The starting design is a helical minibinder of 90 residues that rests its first two helices against thiol peroxidase, on a surface made largely of loops.

Target sequence: MATVTLKGNPFETVGNLPKVGDKAPDFSVVKDDLSDLNLTDISGRIVLNIFPSIDTDTCAMSVRQFNQKATTLDNTTVVCISKDLPFALARFCGAEGLHKVEVGSAFRSSFGEDYGVTVKTGPLKGLLSRAVVVIDENGKVIYTEQVAETADEPDYDAALNALN

Starting binder sequence: SELDLSDRELAMAFLALAEEMDDDEAGILFAFLAASDDGEREAVRDAIREDRARARRAFDRMERHLRARGSPNAEIFRREVERIFAEADQ

Predicted starting complex, target first:
């Protein structure tokens, strides 16, 4: 259980992110085209960009930032995950022209509980907290960030530097 | 009450509005939406008594946001706000 804030107001998650060195928990999310994206379908390295909703400026910025930065990554898949329905993710990606990242909806999966990021208390209950997880090509977690203030962007450089 | 203030629509609305609010306004709206027992609700009433205009500004932003989207929760939210203001005046 982690404590995080929104505009300084505290709330709690259902658990904690996997630890660096752990085998990444399995997941299945629904892509914007309604097909499944499973952890086992992804080869190479993985960056999970996790957030409450694409409908806010900070979340949208995180997707745009990772989409731009993904152009320089080798053997790496960025998956942006929220509880938005796939239709909302499709509209956002279509409108923004974002083709270097995958988007995934956790609306019907246990992703949030398995990664410990589901909000448990406060008015954001049920959404995903803001977090980043980097997974190497062997399925091992090599970087995590539970973003303390939900209105802040994640540390993009720290996440990508873990790939070096 | 007819309103479930932990409703997902209210969560999404609050998340969107937080960027437009100062910290004090966001704090009272957060507290109102989060209140789940009498003690937490009394804390909201106390915050209203301490600075009524700030509470009104925060709650009005949420109501306007819901109305702009045609949500039936806008009228329900307004009624719940008027109820807690009346409680704070007692």
């Amino acid at each position: 259980m982690a404590t995080v804030t929104l505009k300084g107001n505290p709330f709690e998650t259902v658990g904690n992110l996997p630890k660096v060195g752990d085998k990444a928990p399995d997941f299945s999310v629904v892509k914007d085209d309604l097909s499944d994206l499973n952890l086992t379908d992804i080869s190479g390295r993985i960056v999970l960009n996790i957030f409450p909703s694409i409908d806010t400026d900070t979340c949208a910025m995180s997707v745009r930032q990772f989409n731009q930065k993904a152009t320089t990554l080798d053997n790496t898949t960025v998956v942006c995950i929220s509880k938005d329905l796939p239709f909302a993710l499709a509209r956002f990606c279509g409108a923004e022209g974002l083709h270097k990242v995958e988007v995934g909806s956790a609306f019907r999966s246990s992703f949030g509980e398995d990664y410990g990021v589901t909000v448990k208390t406060g008015p954001l209950k049920g959404l995903l907290s803001r977090a980043v997880v980097v997974i190497d090509e062997n399925g091992k977690v090599i970087y995590t960030e539970q973003v303390a203030e939900t209105a802040d962007e994640p540390d993009y450089d720290a996440a990508l530097n873990a790939l070096n | 009450s007819e309103l479930d203030l932990s409703d997902r629509e209210l969560a999404m609305a609050f998340l969107a509005l937080a960027e437009e609010m100062d910290d004090d306004e966001a704090g009272i709206l957060f507290a109102f939406l989060a209140a789940s027992d009498d003690g937490e609700r009394e804390a909201v009433r106390d915050a209203i008594r301490e600075d009524r205009a700030r509470a009104r500004r925060a709650f009005d932003r949420m109501e306007r946001h819901l109305r702009a989207r045609g949500s039936p929760n806008a009228e329900i939210f307004r009624r719940e706000v008027e109820r807690i203001f009346a409680e704070a005046d007692q």

All structures and binding outcomes here come from computation, not measurement.

From binder helix 1, Ala11, Phe14, Leu15 and Ala18 cover a mostly nonpolar patch that includes target Leu6, Pro52, Pro123 and Leu124, while binder Glu19 hydrogen-bonds to target Thr58. From helix 2, Phe30 lies against target Asn9, Phe11 and Pro123, and binder Asp23 pairs with target Lys7. Each replacement is made in the binder and compared with the running best, initially this design.

## Trial 1: p.Met12Arg

The replacement p.Met12Arg, in helix 1, is expected to enhance affinity. Methionine lies against target Ser53 and Asp55, whereas arginine keeps Ser53 and reaches target Leu127. Its long stem and charged tip may suit this mixed surface, although binder Arg8 now sits near the like charge of target Lys83. Arg12 is carried forward.

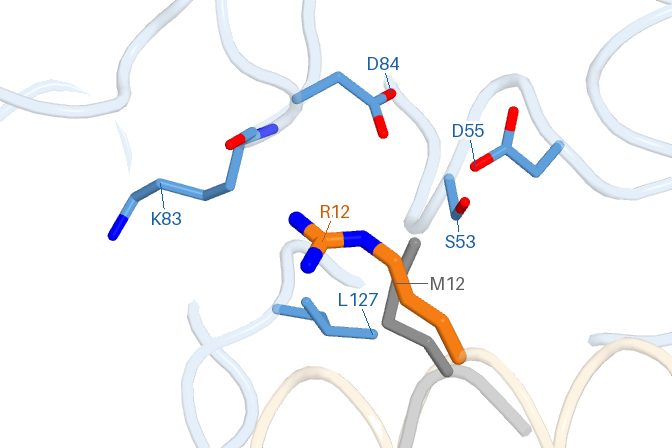
The p.Met12Arg site, with the old side chain gray, the new one orange, and target Ser53, Asp55, Lys83, Asp84 and Leu127 blue. Here and below, any dashes link polar atoms that lie close in one sampled model; a bond that most other predictions lack is treated as absent in the text.

## Trial 2: p.Asp23Ser

With p.Asp23Ser, in helix 2, predicted affinity is essentially unchanged. The salt bridge to target Lys7 disappears, and serine only grazes that lysine and target Asn9. The ion pair may contribute little, as is common where water competes for both charges. Asp23 stays.

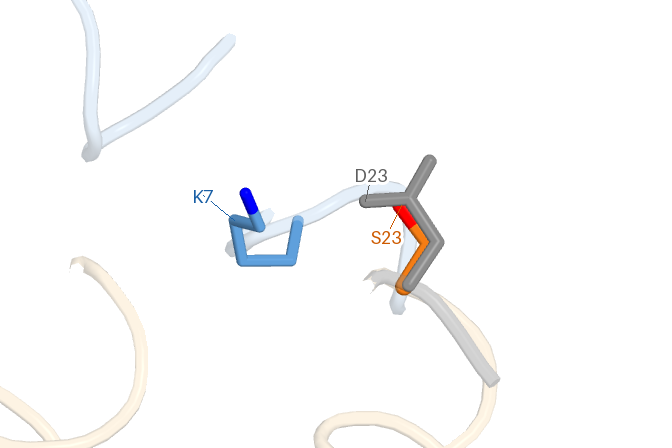
The replacement p.Asp23Ser beside target Lys7.

## Trial 3: p.Arg8Asn

In helix 1, p.Arg8Asn is expected to leave affinity about the same. Asparagine preserves the contact with target Leu127 and removes a positive charge near target Lys83, which suggests that this repulsion costs little. The running best keeps Arg8.

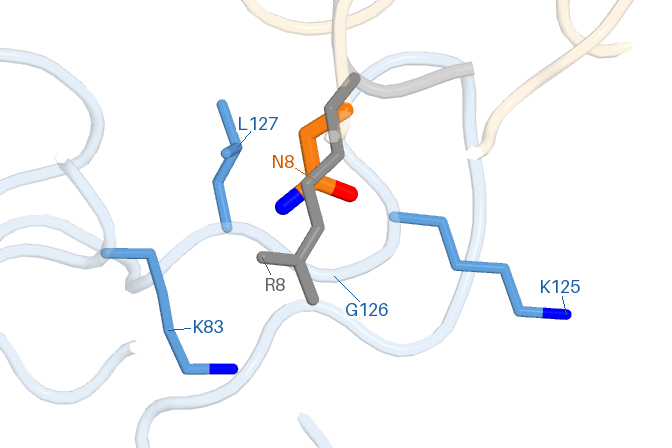
The replacement p.Arg8Asn with target Lys83, Lys125, Gly126 and Leu127.

## Trial 4: p.Phe30Leu

A large reduction in affinity is expected from p.Phe30Leu. The helix 2 phenylalanine spans target Asn9, Phe11 and Pro123, and with leucine the binder cannot be placed reliably. Hydrophobicity alone seems insufficient, perhaps because a branched side chain cannot cover the same surface as a flat ring. Phe30 is retained.

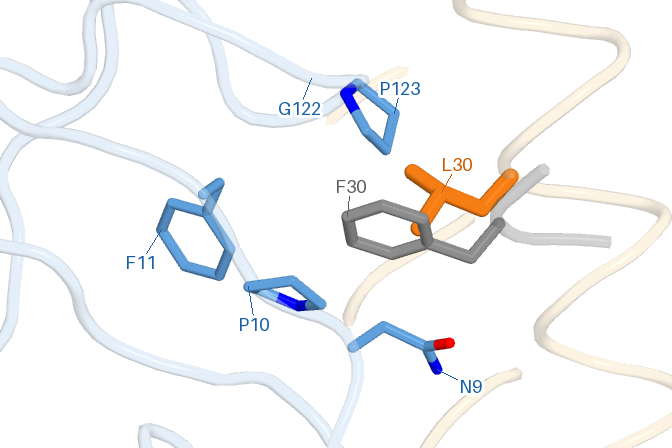
The p.Phe30Leu site among target Asn9, Phe11 and Pro123.

## Trial 5: p.Leu33Lys

The replacement p.Leu33Lys is expected to reduce affinity sharply. Leucine, on helix 2, rests on target Pro123, while the lysine variant has no dependable binding arrangement. A charge beside the nonpolar proline ring could be costly, but there are no new contacts to confirm this. Leu33 remains.

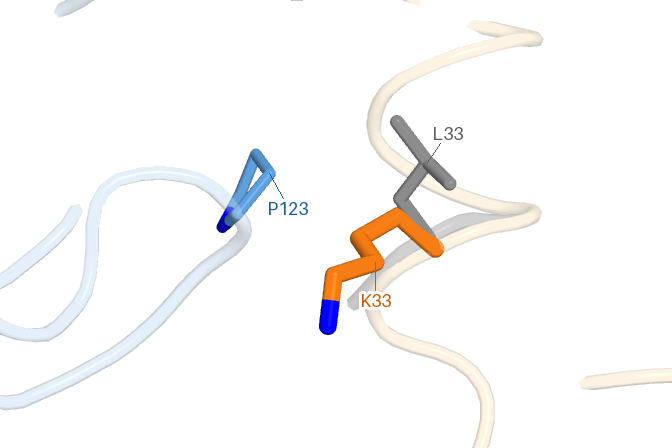
The replacement p.Leu33Lys next to target Pro123.

## Trial 6: p.Phe30Lys

Predicted affinity falls steeply with p.Phe30Lys. Without the ring that meets target Asn9, Phe11 and Pro123, the binder's position becomes uncertain. A flexible, charged chain is presumably a poor substitute for an aromatic face, and the replacement is discarded.

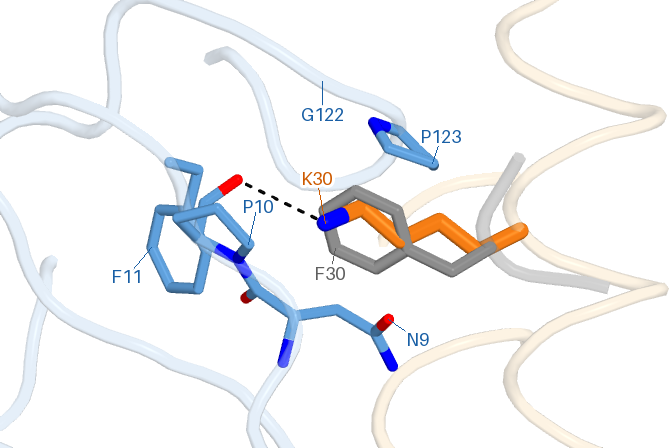
The p.Phe30Lys site with target Asn9, Phe11 and Pro123.

## Trial 7: p.Ala34Gly

In helix 2, p.Ala34Gly is expected to enhance affinity greatly. Both residues merely brush target Gly122 and Pro123, so local contacts do not explain the gain. Elsewhere, binder Glu19 adds a hydrogen bond to target Thr56, binder Phe30 reaches target Leu6, and Arg69 of binder helix 4 forms a salt bridge with target Asp55. Binder Leu33 leaves target Pro123.

Glycine usually destabilizes a helix, but here removing a methyl group may let the whole binder settle into a closer fit. Gly34 joins Arg12 in the running best.

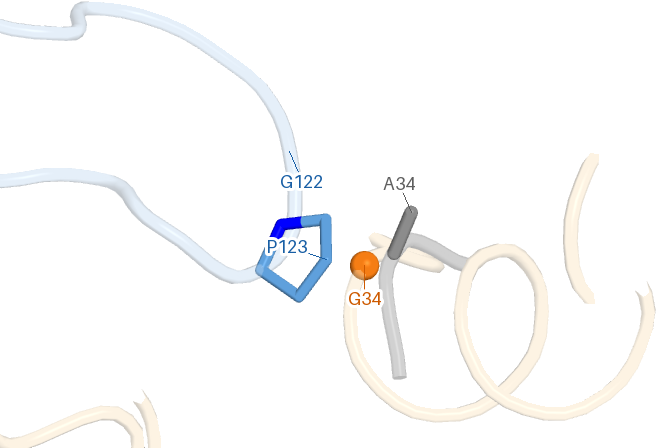
The replacement p.Ala34Gly opposite target Gly122 and Pro123.

## Trial 8: p.Asp23Glu

No appreciable change in affinity is expected from p.Asp23Glu. The longer acid lies against target Lys7 without keeping the salt bridge, again suggesting that the pair is dispensable. Meanwhile, binder Glu20 takes over from Glu19 as the like charge near target Asp57. The replacement is not adopted.

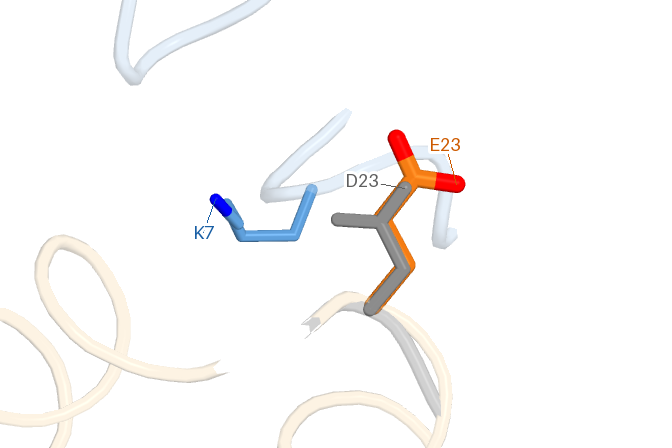
The p.Asp23Glu site and target Lys7.

## Trial 9: p.Arg8Trp

The replacement p.Arg8Trp is expected to reduce affinity. Tryptophan keeps arginine's contact with target Leu127 and also presses against target Lys83 and Gly126. Binder Leu33 regains target Pro123, but binder Arg12 loses a hydrogen bond to the target Lys83 backbone, binder Phe30 leaves target Leu6, and binder Arg69 parts from target Asp55. The bulky ring may gain local contact by shifting the wider interface. Arg8 stays.

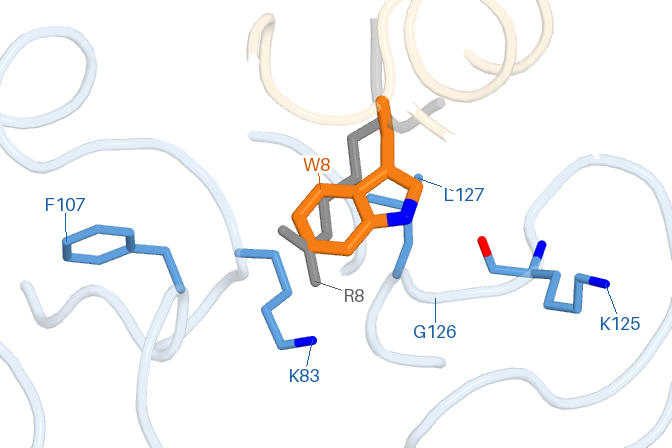
The replacement p.Arg8Trp among target Lys83, Phe107, Gly126 and Leu127.

## Trial 10: p.Gly34Tyr

Affinity is expected to drop heavily with p.Gly34Tyr. Glycine skims target Gly122 and Pro123, whereas tyrosine yields no trustworthy model of the complex. Together with the preference for glycine over alanine, this suggests there is little room beside the target loop. Gly34 is kept.

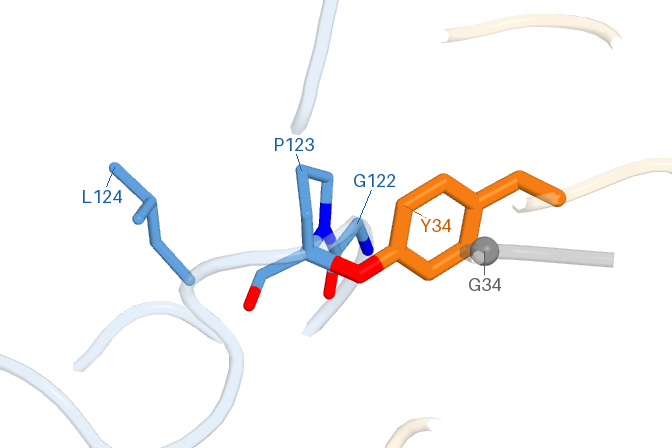
The p.Gly34Tyr site with target Gly122, Pro123 and Leu124.

## Trial 11: p.Phe30Thr

For p.Phe30Thr, the prediction is much weaker binding. Threonine still touches target Asn9 and Pro123 but misses target Leu6 and Phe11. The links from binder Glu19 to target Thr56 and from binder Arg69 to target Asp55 also break. New packing of binder Phe14 and Leu33, on target Leu124 and Pro123 respectively, does not compensate. As with leucine and lysine, the ring's breadth appears to be missed, and Phe30 remains.

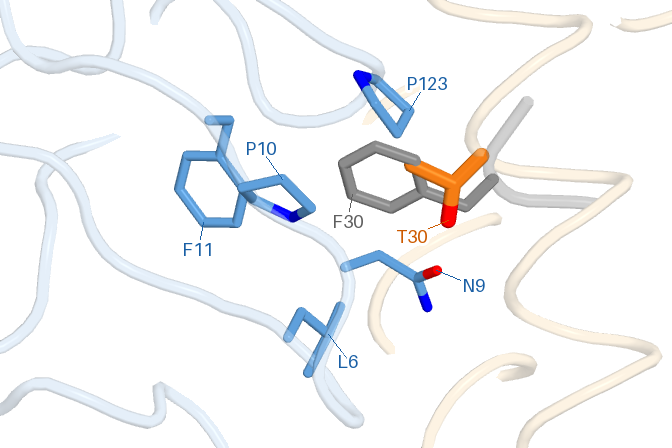
The replacement p.Phe30Thr with target Leu6, Asn9, Phe11 and Pro123.

## Trial 12: p.Asp23Ser

Repeated with Gly34 in the binder, p.Asp23Ser is expected to be neutral for affinity. Serine again exchanges the salt bridge to target Lys7 for glancing contact with target Lys7 and Asn9, and binder Glu20 comes near target Asp57. The bridge seems no more important in this setting, and the running best stands.

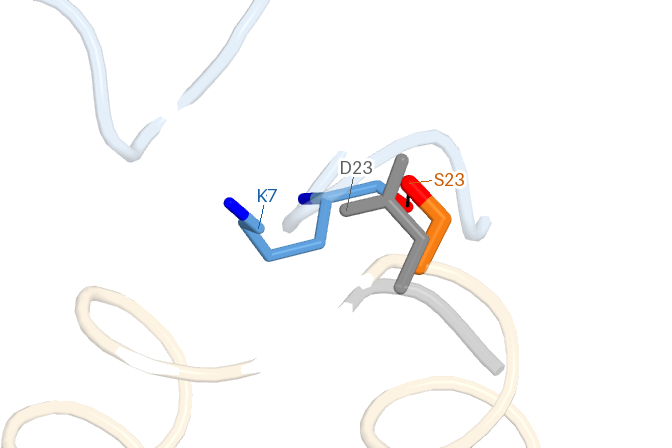
The p.Asp23Ser site alongside target Lys7.

## Trial 13: p.Glu20Arg

Enhanced affinity is expected from p.Glu20Arg, in helix 1. Glutamate has no lasting partner on the target, but arginine forms a salt bridge with target Asp57, and binder Ala16 now meets target Thr56. Reversing the charge plausibly turns an occasional repulsion into an attraction. Arg20 enters the running best.

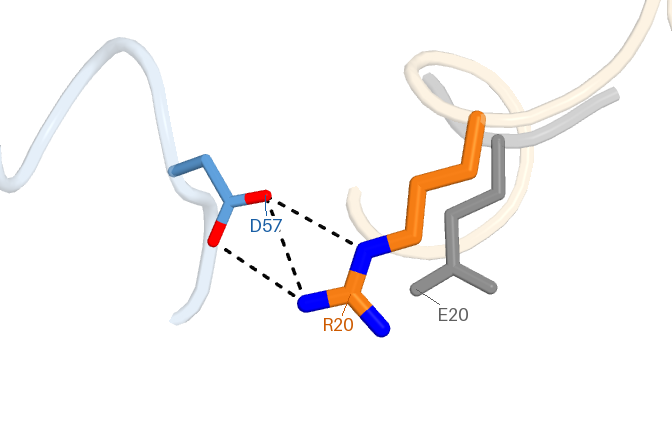
The replacement p.Glu20Arg beside target Asp57.

## Trial 14: p.Arg20Leu

The replacement p.Arg20Leu is expected to reduce affinity greatly. Leucine gives up the bridge to target Asp57 and finds no stable contact. Binder Ala16 also leaves target Thr56, and binder Glu19 loses hydrogen bonds to target Thr56 and the Asp57 backbone. Arginine may steady this polar network, although the contacts do not fully explain why leucine costs so much. Arg20 is retained.

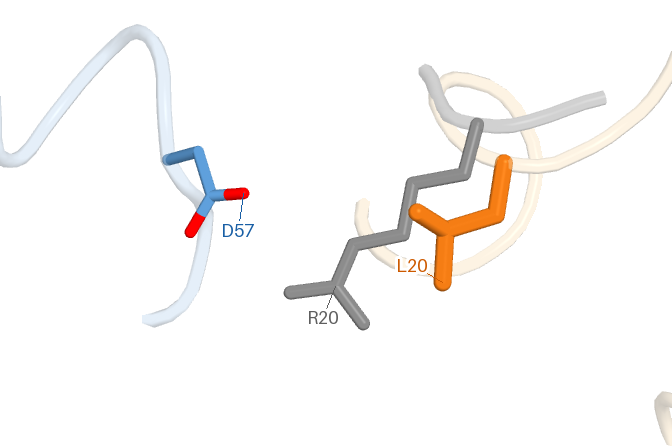
The p.Arg20Leu site and target Asp57.

## Trial 15: p.Arg8Pro

Predicted affinity holds steady with p.Arg8Pro. In the running best, arginine hydrogen-bonds to the target Lys125 backbone and lies on target Leu127. Proline scarcely reaches that leucine, and binder Ala16 slips off target Thr56. These contacts appear expendable, and proline may be tolerated because it sits early in the helix. The replacement is not carried forward.

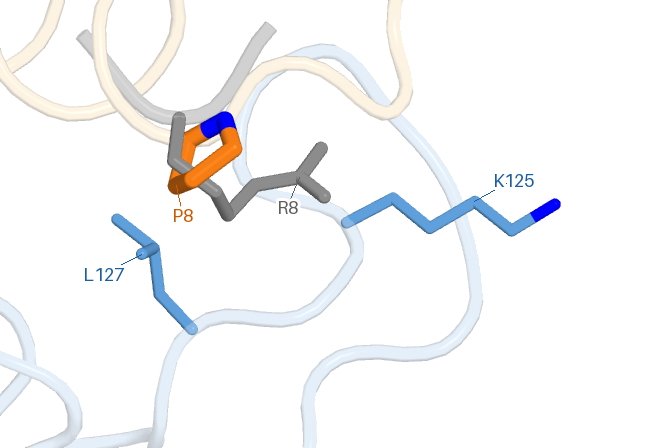
The replacement p.Arg8Pro near target Lys125 and Leu127.

## Trial 16: p.Ala16Asn

In helix 1, p.Ala16Asn is expected to make little difference to affinity. Alanine's packing against target Thr56 gives way to a hydrogen bond with the target Asp55 backbone, while binder Arg20 loses its bridge to target Asp57. Gain and loss may cancel, and Ala16 stays.

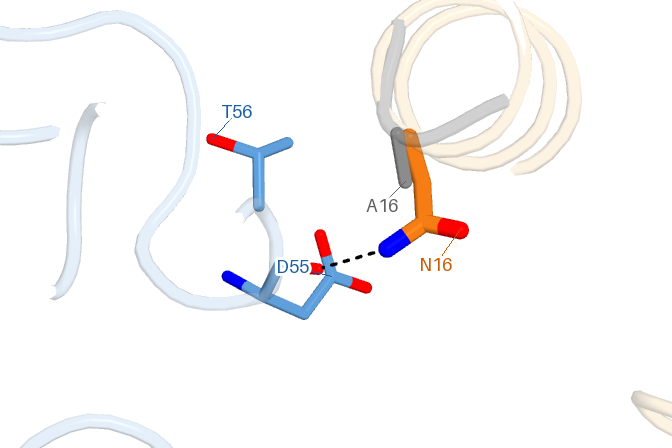
The p.Ala16Asn site with target Asp55 and Thr56.

## The resulting design

The overall best carries p.Met12Arg, p.Glu20Arg and p.Ala34Gly. Its interface is modelled with confidence, and its predicted affinity is far above that of the starting design.

Final binder sequence: SELDLSDRELARAFLALAERMDDDEAGILFAFLGASDDGEREAVRDAIREDRARARRAFDRMERHLRARGSPNAEIFRREVERIFAEADQ

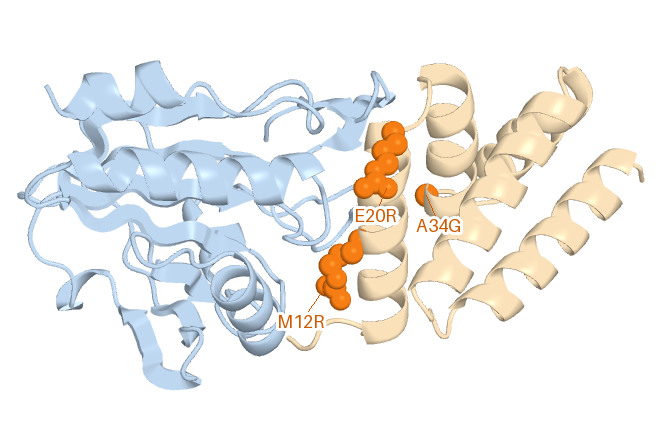
The final complex, with the target pale blue, the binder pale orange, and side chains that differ from the start as orange spheres.

The predictions favor a nonpolar center over target Leu6, Phe11, Pro123 and Leu124. Binder Phe30 outperforms every substitute tried, suggesting a need for a broad aromatic side chain, and nearby position 34 does best as glycine. Binder Ala11, Phe14, Leu15 and Ala18 complete this surface, though they are untested by replacement.

Around that center, the predictions favor positive charges facing the target's acids. In the final model, binder Arg12, Arg20 and Arg69 pair with target Asp84, Asp57 and Asp55 respectively, while binder Glu19 hydrogen-bonds along target Thr56 to Thr58. Binder positions 8, 16 and 23 accept some variation without predicted gain. The binder choices to avoid, by these predictions, are losing the ring at 30, lysine at 33, bulk at 34, tryptophan at 8, and leucine or glutamate in place of arginine at 20.